Client: What surface of the target does this nanobody cover?

Consultant: The target is a bacterial nucleotidyltransferase domain-containing protein, and the covered patch spans helices, strands and loops, mixing aromatic side chains with charged ones. All structures and outcomes here are model predictions, so experiments might show different effects on binding.

Client: These are the sequences, numbered sequentially rather than by an antibody scheme.

Target: MQLTLEQKNGLKKKLVSCLSYDKEIVRIVVFGSFVDSDDPNDMDIAVFQSSDENYLTLAMKYRRKTRPIADKIPLDIFPVRSGACDDPFLSRIMCGEIIYEKRNADMAEICR

Starting nanobody: EVQLVESGGGLVQAGGSLRLSCVASGISDGLDIMAWYRQPPGNERDWVATIMGKNLYYADSVKGRFTVSRDNAKNTLYLQMNSLEPEDTATYYCWDYWNRIWGQGTLVTVSS

Backbone model:
Amino acid sequence: MQLTLEQKNGLKKKLVSCLSYDKEIVRIVVFGSFVDSDDPNDMDIAVFQSSDENYLTLAMKYRRKTRPIADKIPLDIFPVRSGACDDPFLSRIMCGEIIYEKRNADMAEICR
Amino acid sequence: EVQLVESGGGLVQAGGSLRLSCVASGISDGLDIMAWYRQPPGNERDWVATIMGKNLYYADSVKGRFTVSRDNAKNTLYLQMNSLEPEDTATYYCWDYWNRIWGQGTLVTVSS
């Protein structure tokens, strides 16, 4: 699927707005072909969050809230526990494009 | 409770191949992000490869030689190891990021 920079930015902004009321969300990162290509196959999203919910509950909730994006491009959403701040693989995911990040005071509380 | 059981390790000559398996049991979700790590004798665990949905990630030392894959119907993670070198000698561990569970490990010994 070919996307202009403006179309990509529109999808990123809409994604953040769909999830903006969920207080457990610490950071949202876009990675994979959406970041690296003008012709991405899908939009891959890591949602770093601090809730006590199980994986399926979070995945279903985030997929429901982001259905407007999924209607335009295949969307893969991966809830991730934010407490694994020192994990080497998660550091590699953090090298994707951060499209949402909670303020520093809130972040310090979560990573402790 | 999640259990991860690795198998397929053994003794192999340099240049040879092995395929490792990691069977996950006791869970119905949270297996979207899984990884292989290895611990060389007398050293710390090093990251080898991660599968996250359709996305595959490799440590530089194994890129082009190792392939991670998954059979979702069997809840099994695989590591195909080709062109093995003595430096690949280690105990190989399966890791599930969501549930934070390690397997017991499977020993790979590569002789010159």
């Amino acid at each position: 699927m070919q996307l202009t920079l403006e179309q990509k930015n529109g999808l990123k902004k809409k994604l953040v707005s769909c999830l903006s009321y969920d207080k457990e969300i610490v950071r949202i990162v876009v990675f994979g072909s959406f970041v690296d290509s003008d012709d991405p196959n899908d939009m891959d999203i890591a949602v770093f969050q601090s809730s006590d919910e199980n994986y399926l509950t979070l995945a279903m909730k985030y997929r429901r809230k982001t259905r407007p994006i999924a209607d335009k491009i295949p969307l893969d959403i991966f809830p991730v526990r934010s407490g694994a701040c020192d994990d080497p693989f998660l550091s590699r995911i953090m090298c994707g494009e951060i499209i949402y990040e909670k303020r520093n005071a809130d972040m310090a509380e979560i990573c402790r | 409770e999640v259990q991860l059981v690795e198998s397929g390790g053994g003794l192999v000559q340099a240049g040879g191949s092995l395929r490792l398996s990691c069977v996950a049991s006791g869970i119905s979700d949270g297996l979207d992000i899984m990884a292989w790590y290895r611990q060389p004798p007398g050293n710390e665990r090093d990251w080898v490869a991660t599968i996250m949905g359709k996305n595959l990630y490799y440590a530089d030392s194994v890129k082009g030689r190792f392939t991670v894959s998954r059979d979702n119907a069997k809840n099994t993670l695989y590591l195909q190891m080709n062109s093995l070198e003595p430096e690949d000698t280690a105990t190989y561990y399966c890791w599930d990021y969501w549930n934070r569970i390690w397997g017991q490990g499977t020993l790979v010994t590569v002789s010159s």

The first design makes the edit Y57W in CDR2, where the binder's Tyr57 rests on the target's Phe89. How does it fare?

Consultant: It is superior to the start by the score and becomes the baseline, the best design so far, on which edits are made. Trp57 lies against the target's Phe31 and Arg92, while the binder's Ile33 picks up Phe89. The new ring may suit this partly aromatic surface.

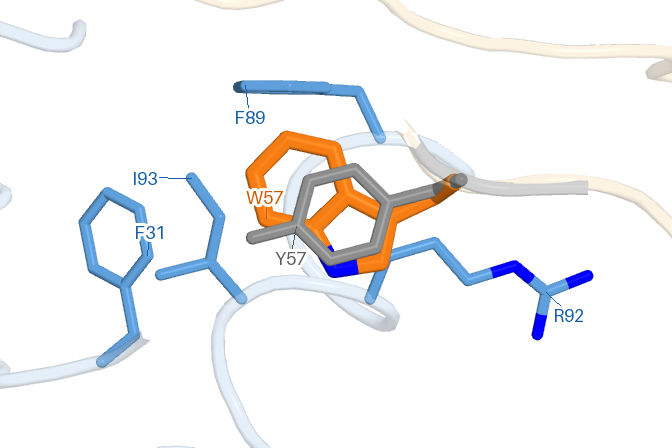
Y57W is shown with the old side chain gray, the new one orange, and target residues Phe31, Phe89, Arg92 and Ile93 blue. Only one of the repeated predictions is pictured each time, with dashes for its possible hydrogen bonds; the text follows the consensus of the predictions, so the two can differ.

Client: What about D29R in CDR1? The binder's Asp29 touches the target's Leu56.

Consultant: The score is about level, so Asp29 stays. Arg29 only grazes Leu56, and contacts elsewhere are both gained and lost. Since reversing the charge matters so little, this side chain probably contributes little.

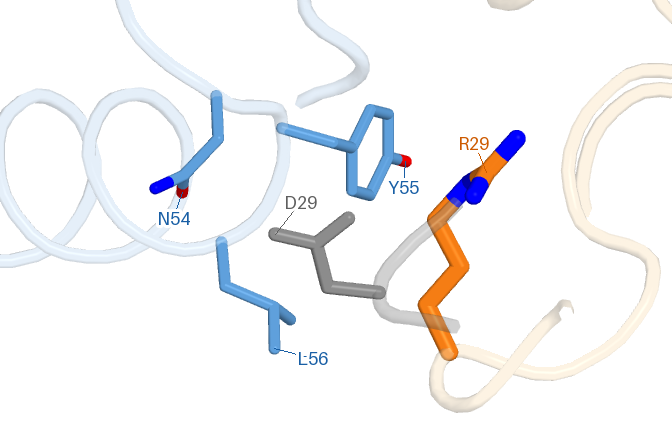
D29R is shown beside target residues Asn54, Tyr55 and Leu56.

Client: And W57F, replacing the tryptophan that meets the target's Phe31 and Arg92?

Consultant: The two designs are roughly tied by the score, and Trp57 is kept. Phe57 nestles among the target's Phe31, Phe89 and Ile93. Ring size alone therefore cannot explain tryptophan's edge over tyrosine; perhaps the tyrosine hydroxyl is poorly suited to these nonpolar neighbors.

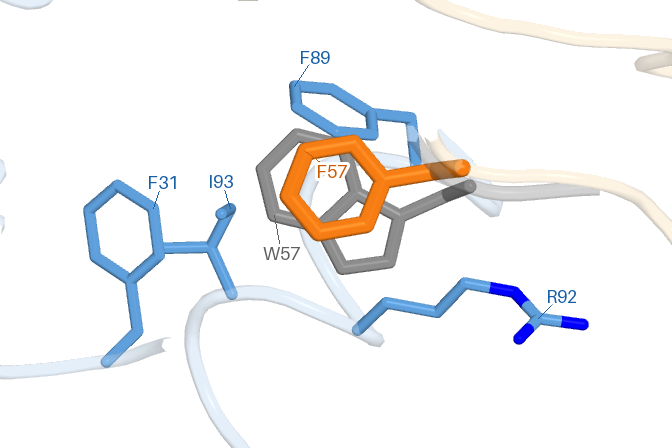
W57F is shown with target residues Phe31, Phe89, Arg92 and Ile93.

Client: In CDR1, Asp32 hydrogen-bonds to the target's Tyr55 and touches both it and Phe78. What does D32Y do?

Consultant: It gives a superior design by the score, and Tyr32 joins Trp57 in the baseline. Tyr32 packs against Tyr55 without that hydrogen bond, and the binder's Ile33 also reaches Tyr55. A ring is plausibly a better partner for this aromatic residue than a carboxylate, which is costly to strip of water.

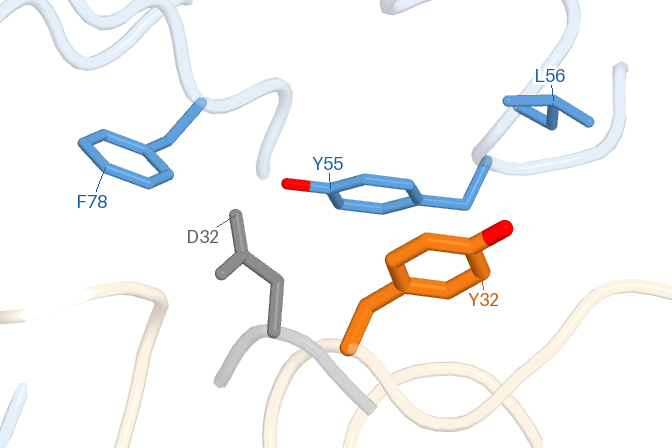
D32Y is shown near target residues Tyr55, Leu56 and Phe78.

Client: How about M52I? This CDR2 methionine sits against the target's Phe31 and Phe78.

Consultant: By the score it is inferior, so Met52 remains. Ile52 keeps both partners and adds Ile93, but the binder's Trp57 loses contact with the target's Phe89 and Ile93. A stiffer, branched side chain may disturb its neighbors' fit.

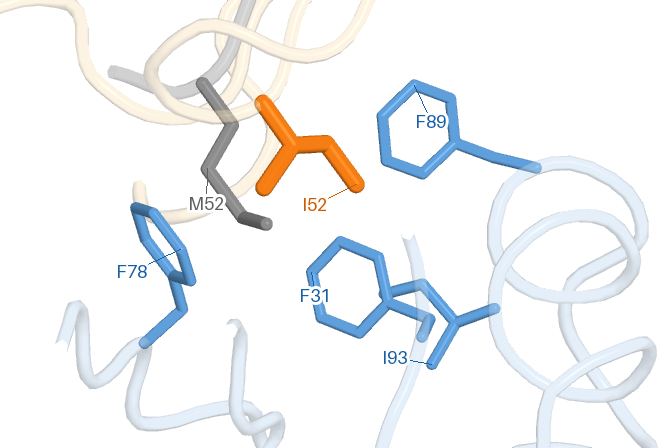
M52I is shown among target residues Phe31, Phe78, Phe89 and Ile93.

Client: Nearby in CDR2, Thr50 leans on the target's Phe89. What happens with T50V?

Consultant: That design is far inferior by the score and is set aside. Val50 touches the target's Pro88 instead, and the binder's Tyr58 loses its backbone hydrogen bond to the target's Arg92. Valine has nearly threonine's shape, so the hydroxyl may matter, although the contacts do not show how.

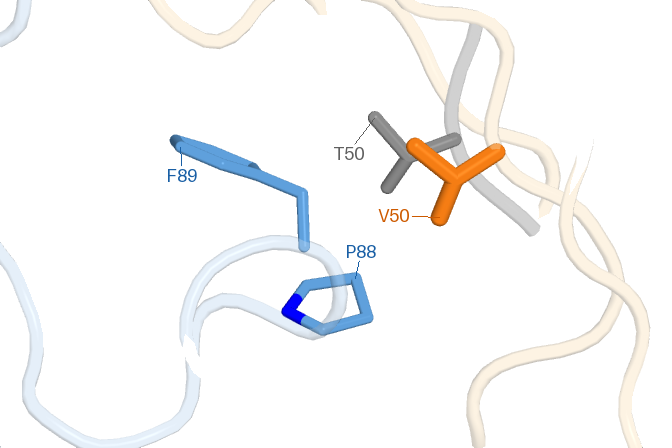
T50V is shown next to target residues Pro88 and Phe89.

Client: In CDR3, Tyr97 contacts the target's Val80, Asp87 and Phe89 and hydrogen-bonds to the backbone of Arg81. What of Y97L?

Consultant: The score puts it far below the baseline, which keeps Tyr97. Of those partners, Leu97 retains only Asp87. Leucine has neither a polar tip for the backbone nor a flat ring to span the patch, which likely explains the loss.

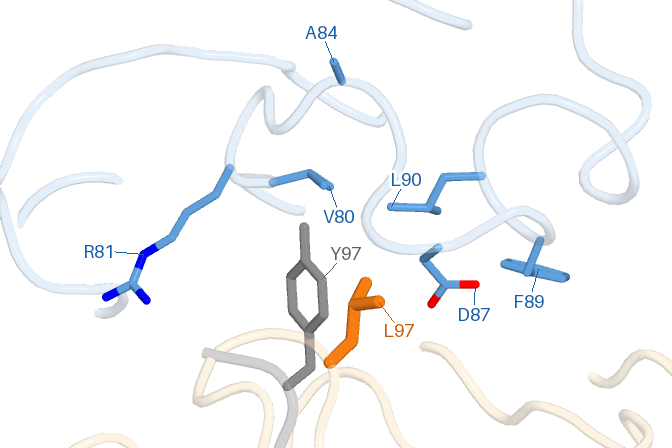
Y97L is shown with target residues Val80, Arg81, Asp87 and Phe89.

Client: Its neighbor Trp98 covers the target's Asn54, Tyr55, Leu58, Pro79, Val80 and Arg81, and its backbone hydrogen-bonds to Arg81. How does W98Y compare?

Consultant: It comes out inferior by the score, so Trp98 stays. Tyr98 preserves most of this and adds hydrogen bonds to the target's Gln49 and the backbone of Glu53, but it loses Leu58. Filling this site with a broad ring seems to count for more than extra polar contacts.

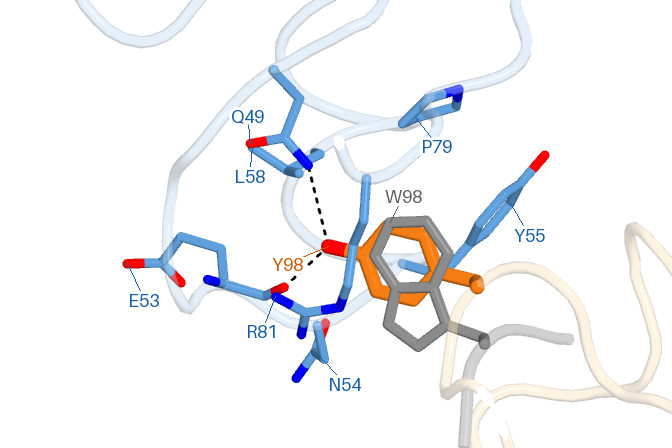
W98Y is shown with target residues Gln49, Glu53, Tyr55, Leu58 and Arg81.

Client: What about Y97R, replacing the tyrosine that spans the target's Val80, Asp87 and Phe89 and bonds to the Arg81 backbone?

Consultant: This design is inferior by the score, and the baseline is unchanged. Arg97 keeps the backbone bond and Phe89 and forms a salt bridge with Asp87. However, it loses Val80, and the binder's Arg100 gives up its own bridge to Asp87, so one charge pair may simply replace another. The retained contacts could explain why arginine costs less than leucine.

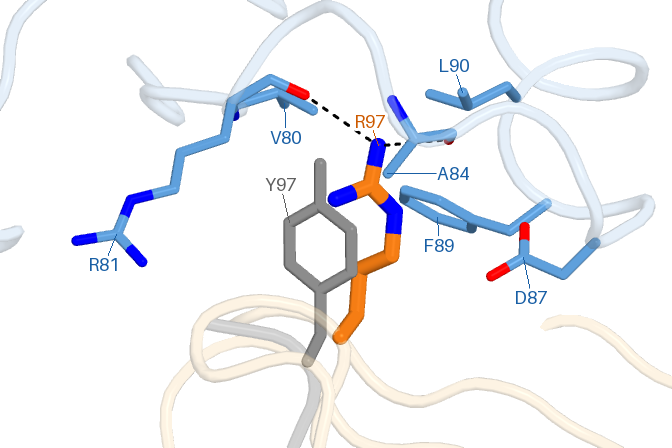
Y97R is shown with target residues Val80, Arg81, Asp87 and Phe89.

Client: And M52V, at the methionine touching the target's Phe31 and Phe78?

Consultant: Valine proves inferior by the score and is not carried forward. It touches both rings, but the binder's framework residue Trp47 loses the target's Pro88, and Tyr58 loses its bond to Arg92. As with isoleucine, early branching may fit less well than methionine's long, flexible chain.

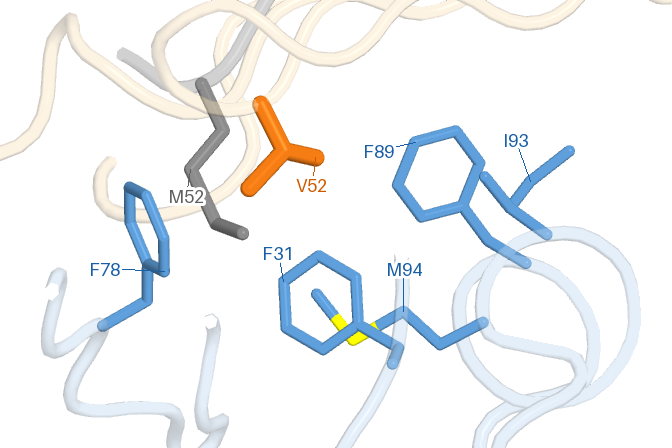
M52V is shown among target residues Phe31, Phe78, Phe89 and Ile93.

Client: What does T50R do to the threonine resting on the target's Phe89?

Consultant: The result is far inferior by the score, so Thr50 stays. Arg50 touches Pro88 and Phe89 but brings its positive charge close to the target's Arg92. Repulsion and bulk are likely contributors, though valine's result suggests that losing threonine is costly in itself.

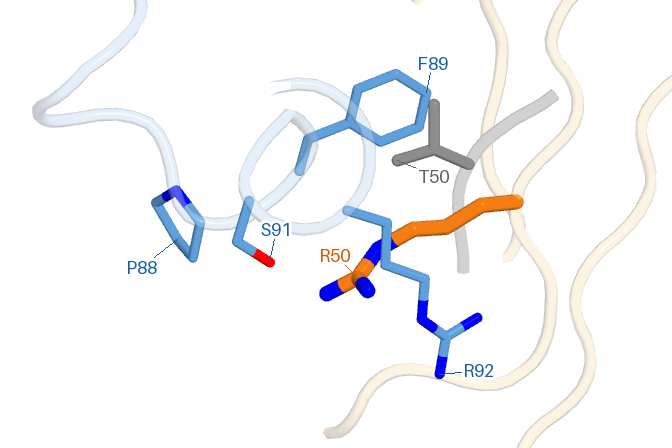
T50R is shown near target residues Pro88, Phe89 and Arg92.

Client: The binder's Tyr32 lies against the target's Tyr55. How does Y32R fare?

Consultant: By the score it is far inferior, and Tyr32 is retained. Arg32 hardly reaches Tyr55, and the binder's Ile33 loses that contact too. Arginine can stack on aromatic rings, but here it apparently finds no such fit.

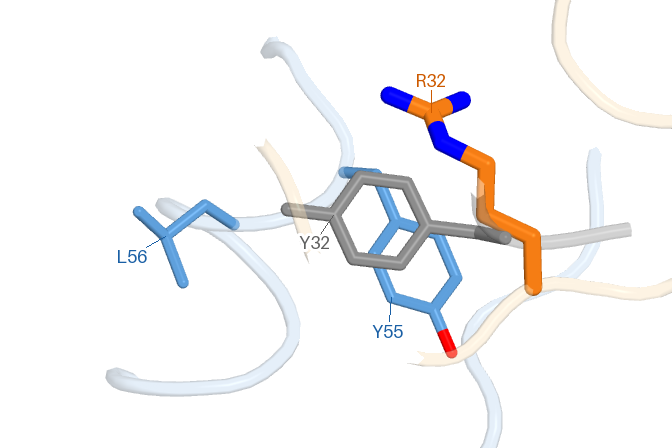
Y32R is shown beside target residues Tyr55 and Leu56.

Client: In CDR2, the binder's Asn55 touches the target's Phe31. What about N55F?

Consultant: The score rates it superior, and Phe55 enters the baseline alongside Tyr32 and Trp57. It packs against the target's Phe31, Gly32, Asp44 and Phe78, probably filling space that asparagine leaves open. Over in CDR1, the binder's Asp29 also gains hydrogen bonds to the target's Asn54 and Tyr55, which may contribute.

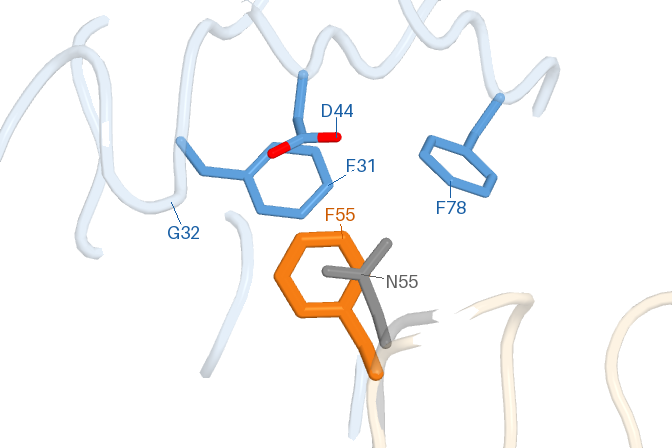
N55F is shown with target residues Phe31, Gly32, Asp44 and Phe78.

Client: In this baseline, Tyr32 touches the target's Tyr55 and hydrogen-bonds to the backbone of Pro79. What does Y32D do?

Consultant: Restoring aspartate is inferior by the score, so tyrosine stays. Asp32 just brushes Tyr55 and misses Pro79, and the binder's Asp29 loses its new hydrogen bonds. The ring may help seat the whole loop.

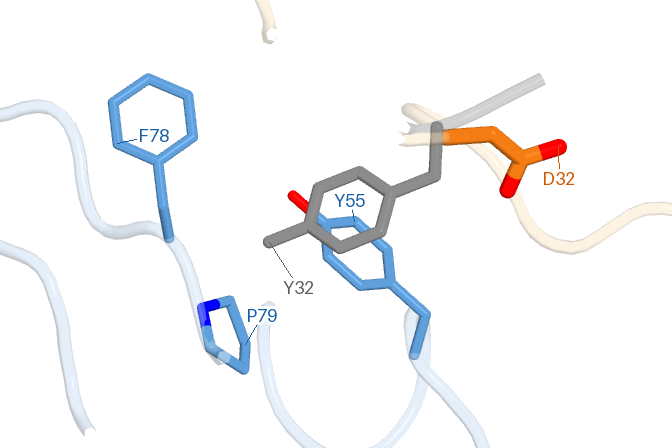
Y32D is shown near target residues Tyr55, Phe78 and Pro79.

Client: Next door, the binder's Ile33 contacts the target's Phe89. How about I33F?

Consultant: That design is far inferior by the score, leaving Ile33 in place. Phe33 meets the target's Val80 and Leu90 instead, while the binder's Asp29 and Gly30 lose their backbone hydrogen bonds to the target's Tyr55. The larger ring probably pushes CDR1 out of position.

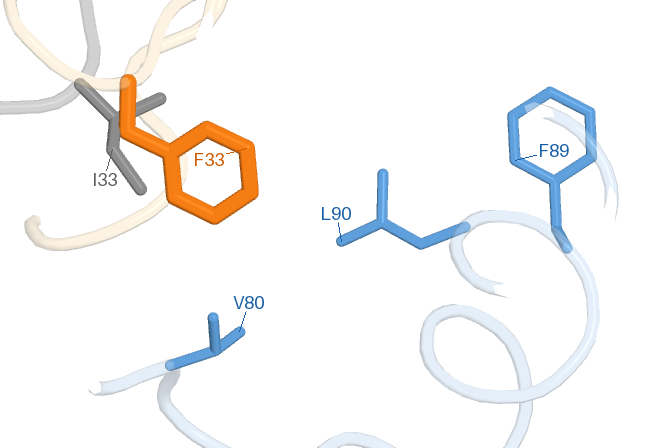
I33F is shown with target residues Val80, Phe89 and Leu90.

Client: And Y32N, at the tyrosine that meets the target's Tyr55 and the Pro79 backbone?

Consultant: Asparagine is inferior by the score, and the baseline stands. Asn32 still touches Tyr55, but the Pro79 bond disappears, as do the hydrogen bonds from the binder's Asp29. Since a neutral side chain also falls short, tyrosine's advantage likely comes from its ring and reach, beyond merely removing a charge.

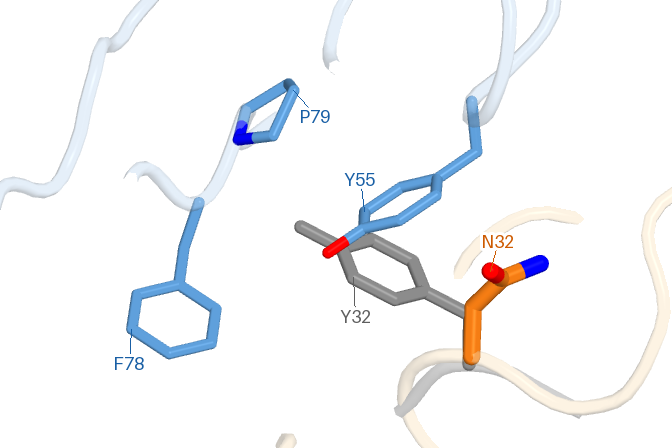
Y32N is shown near target residues Tyr55, Phe78 and Pro79.

Client: Which design is best overall?

Consultant: The one carrying Y57W, D32Y and N55F. It is far superior to the start by the score, and its interface is predicted with confidence.

Final nanobody: EVQLVESGGGLVQAGGSLRLSCVASGISDGLYIMAWYRQPPGNERDWVATIMGKFLWYADSVKGRFTVSRDNAKNTLYLQMNSLEPEDTATYYCWDYWNRIWGQGTLVTVSS

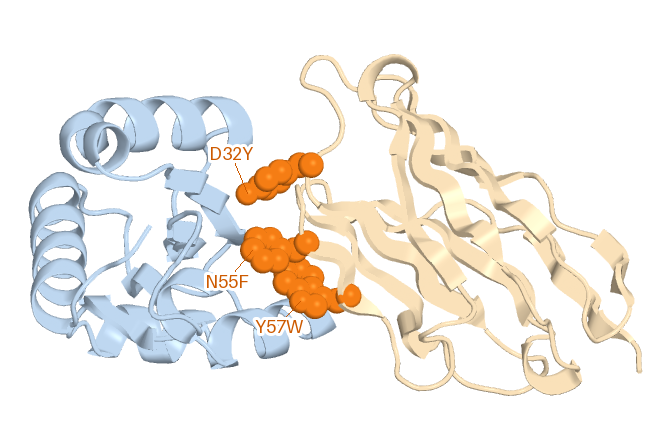
The final complex is shown with the target pale blue, the binder pale orange, and the side chains changed from the start as orange spheres.

Client: So what does this target want from a binder?

Consultant: The predictions favor aromatic side chains across its nonpolar surface. In CDR3, they favor Tyr97 bridging the target's Phe89 and Arg81 backbone, and Trp98 reaching Leu58. In CDR1, they favor Tyr32 against the target's Tyr55, with compact Ile33 on Phe89. In CDR2, they favor Thr50 on Phe89, flexible Met52 and aromatic Phe55 against the target's Phe31 and Phe78, and tryptophan or phenylalanine at 57.

Position 29 accepts either aspartate or arginine. The binder's Lys54 pairs with the target's Asp42, Asp44 and Asp76, and Arg100 with Asp87, though neither is tested by an edit.

The predictions disfavor valine or arginine at 50, early branching at 52, a bulky ring at 33, charged or short polar side chains at 32, and trading away ring surface at 97 or 98, even for an added salt bridge or hydrogen bond.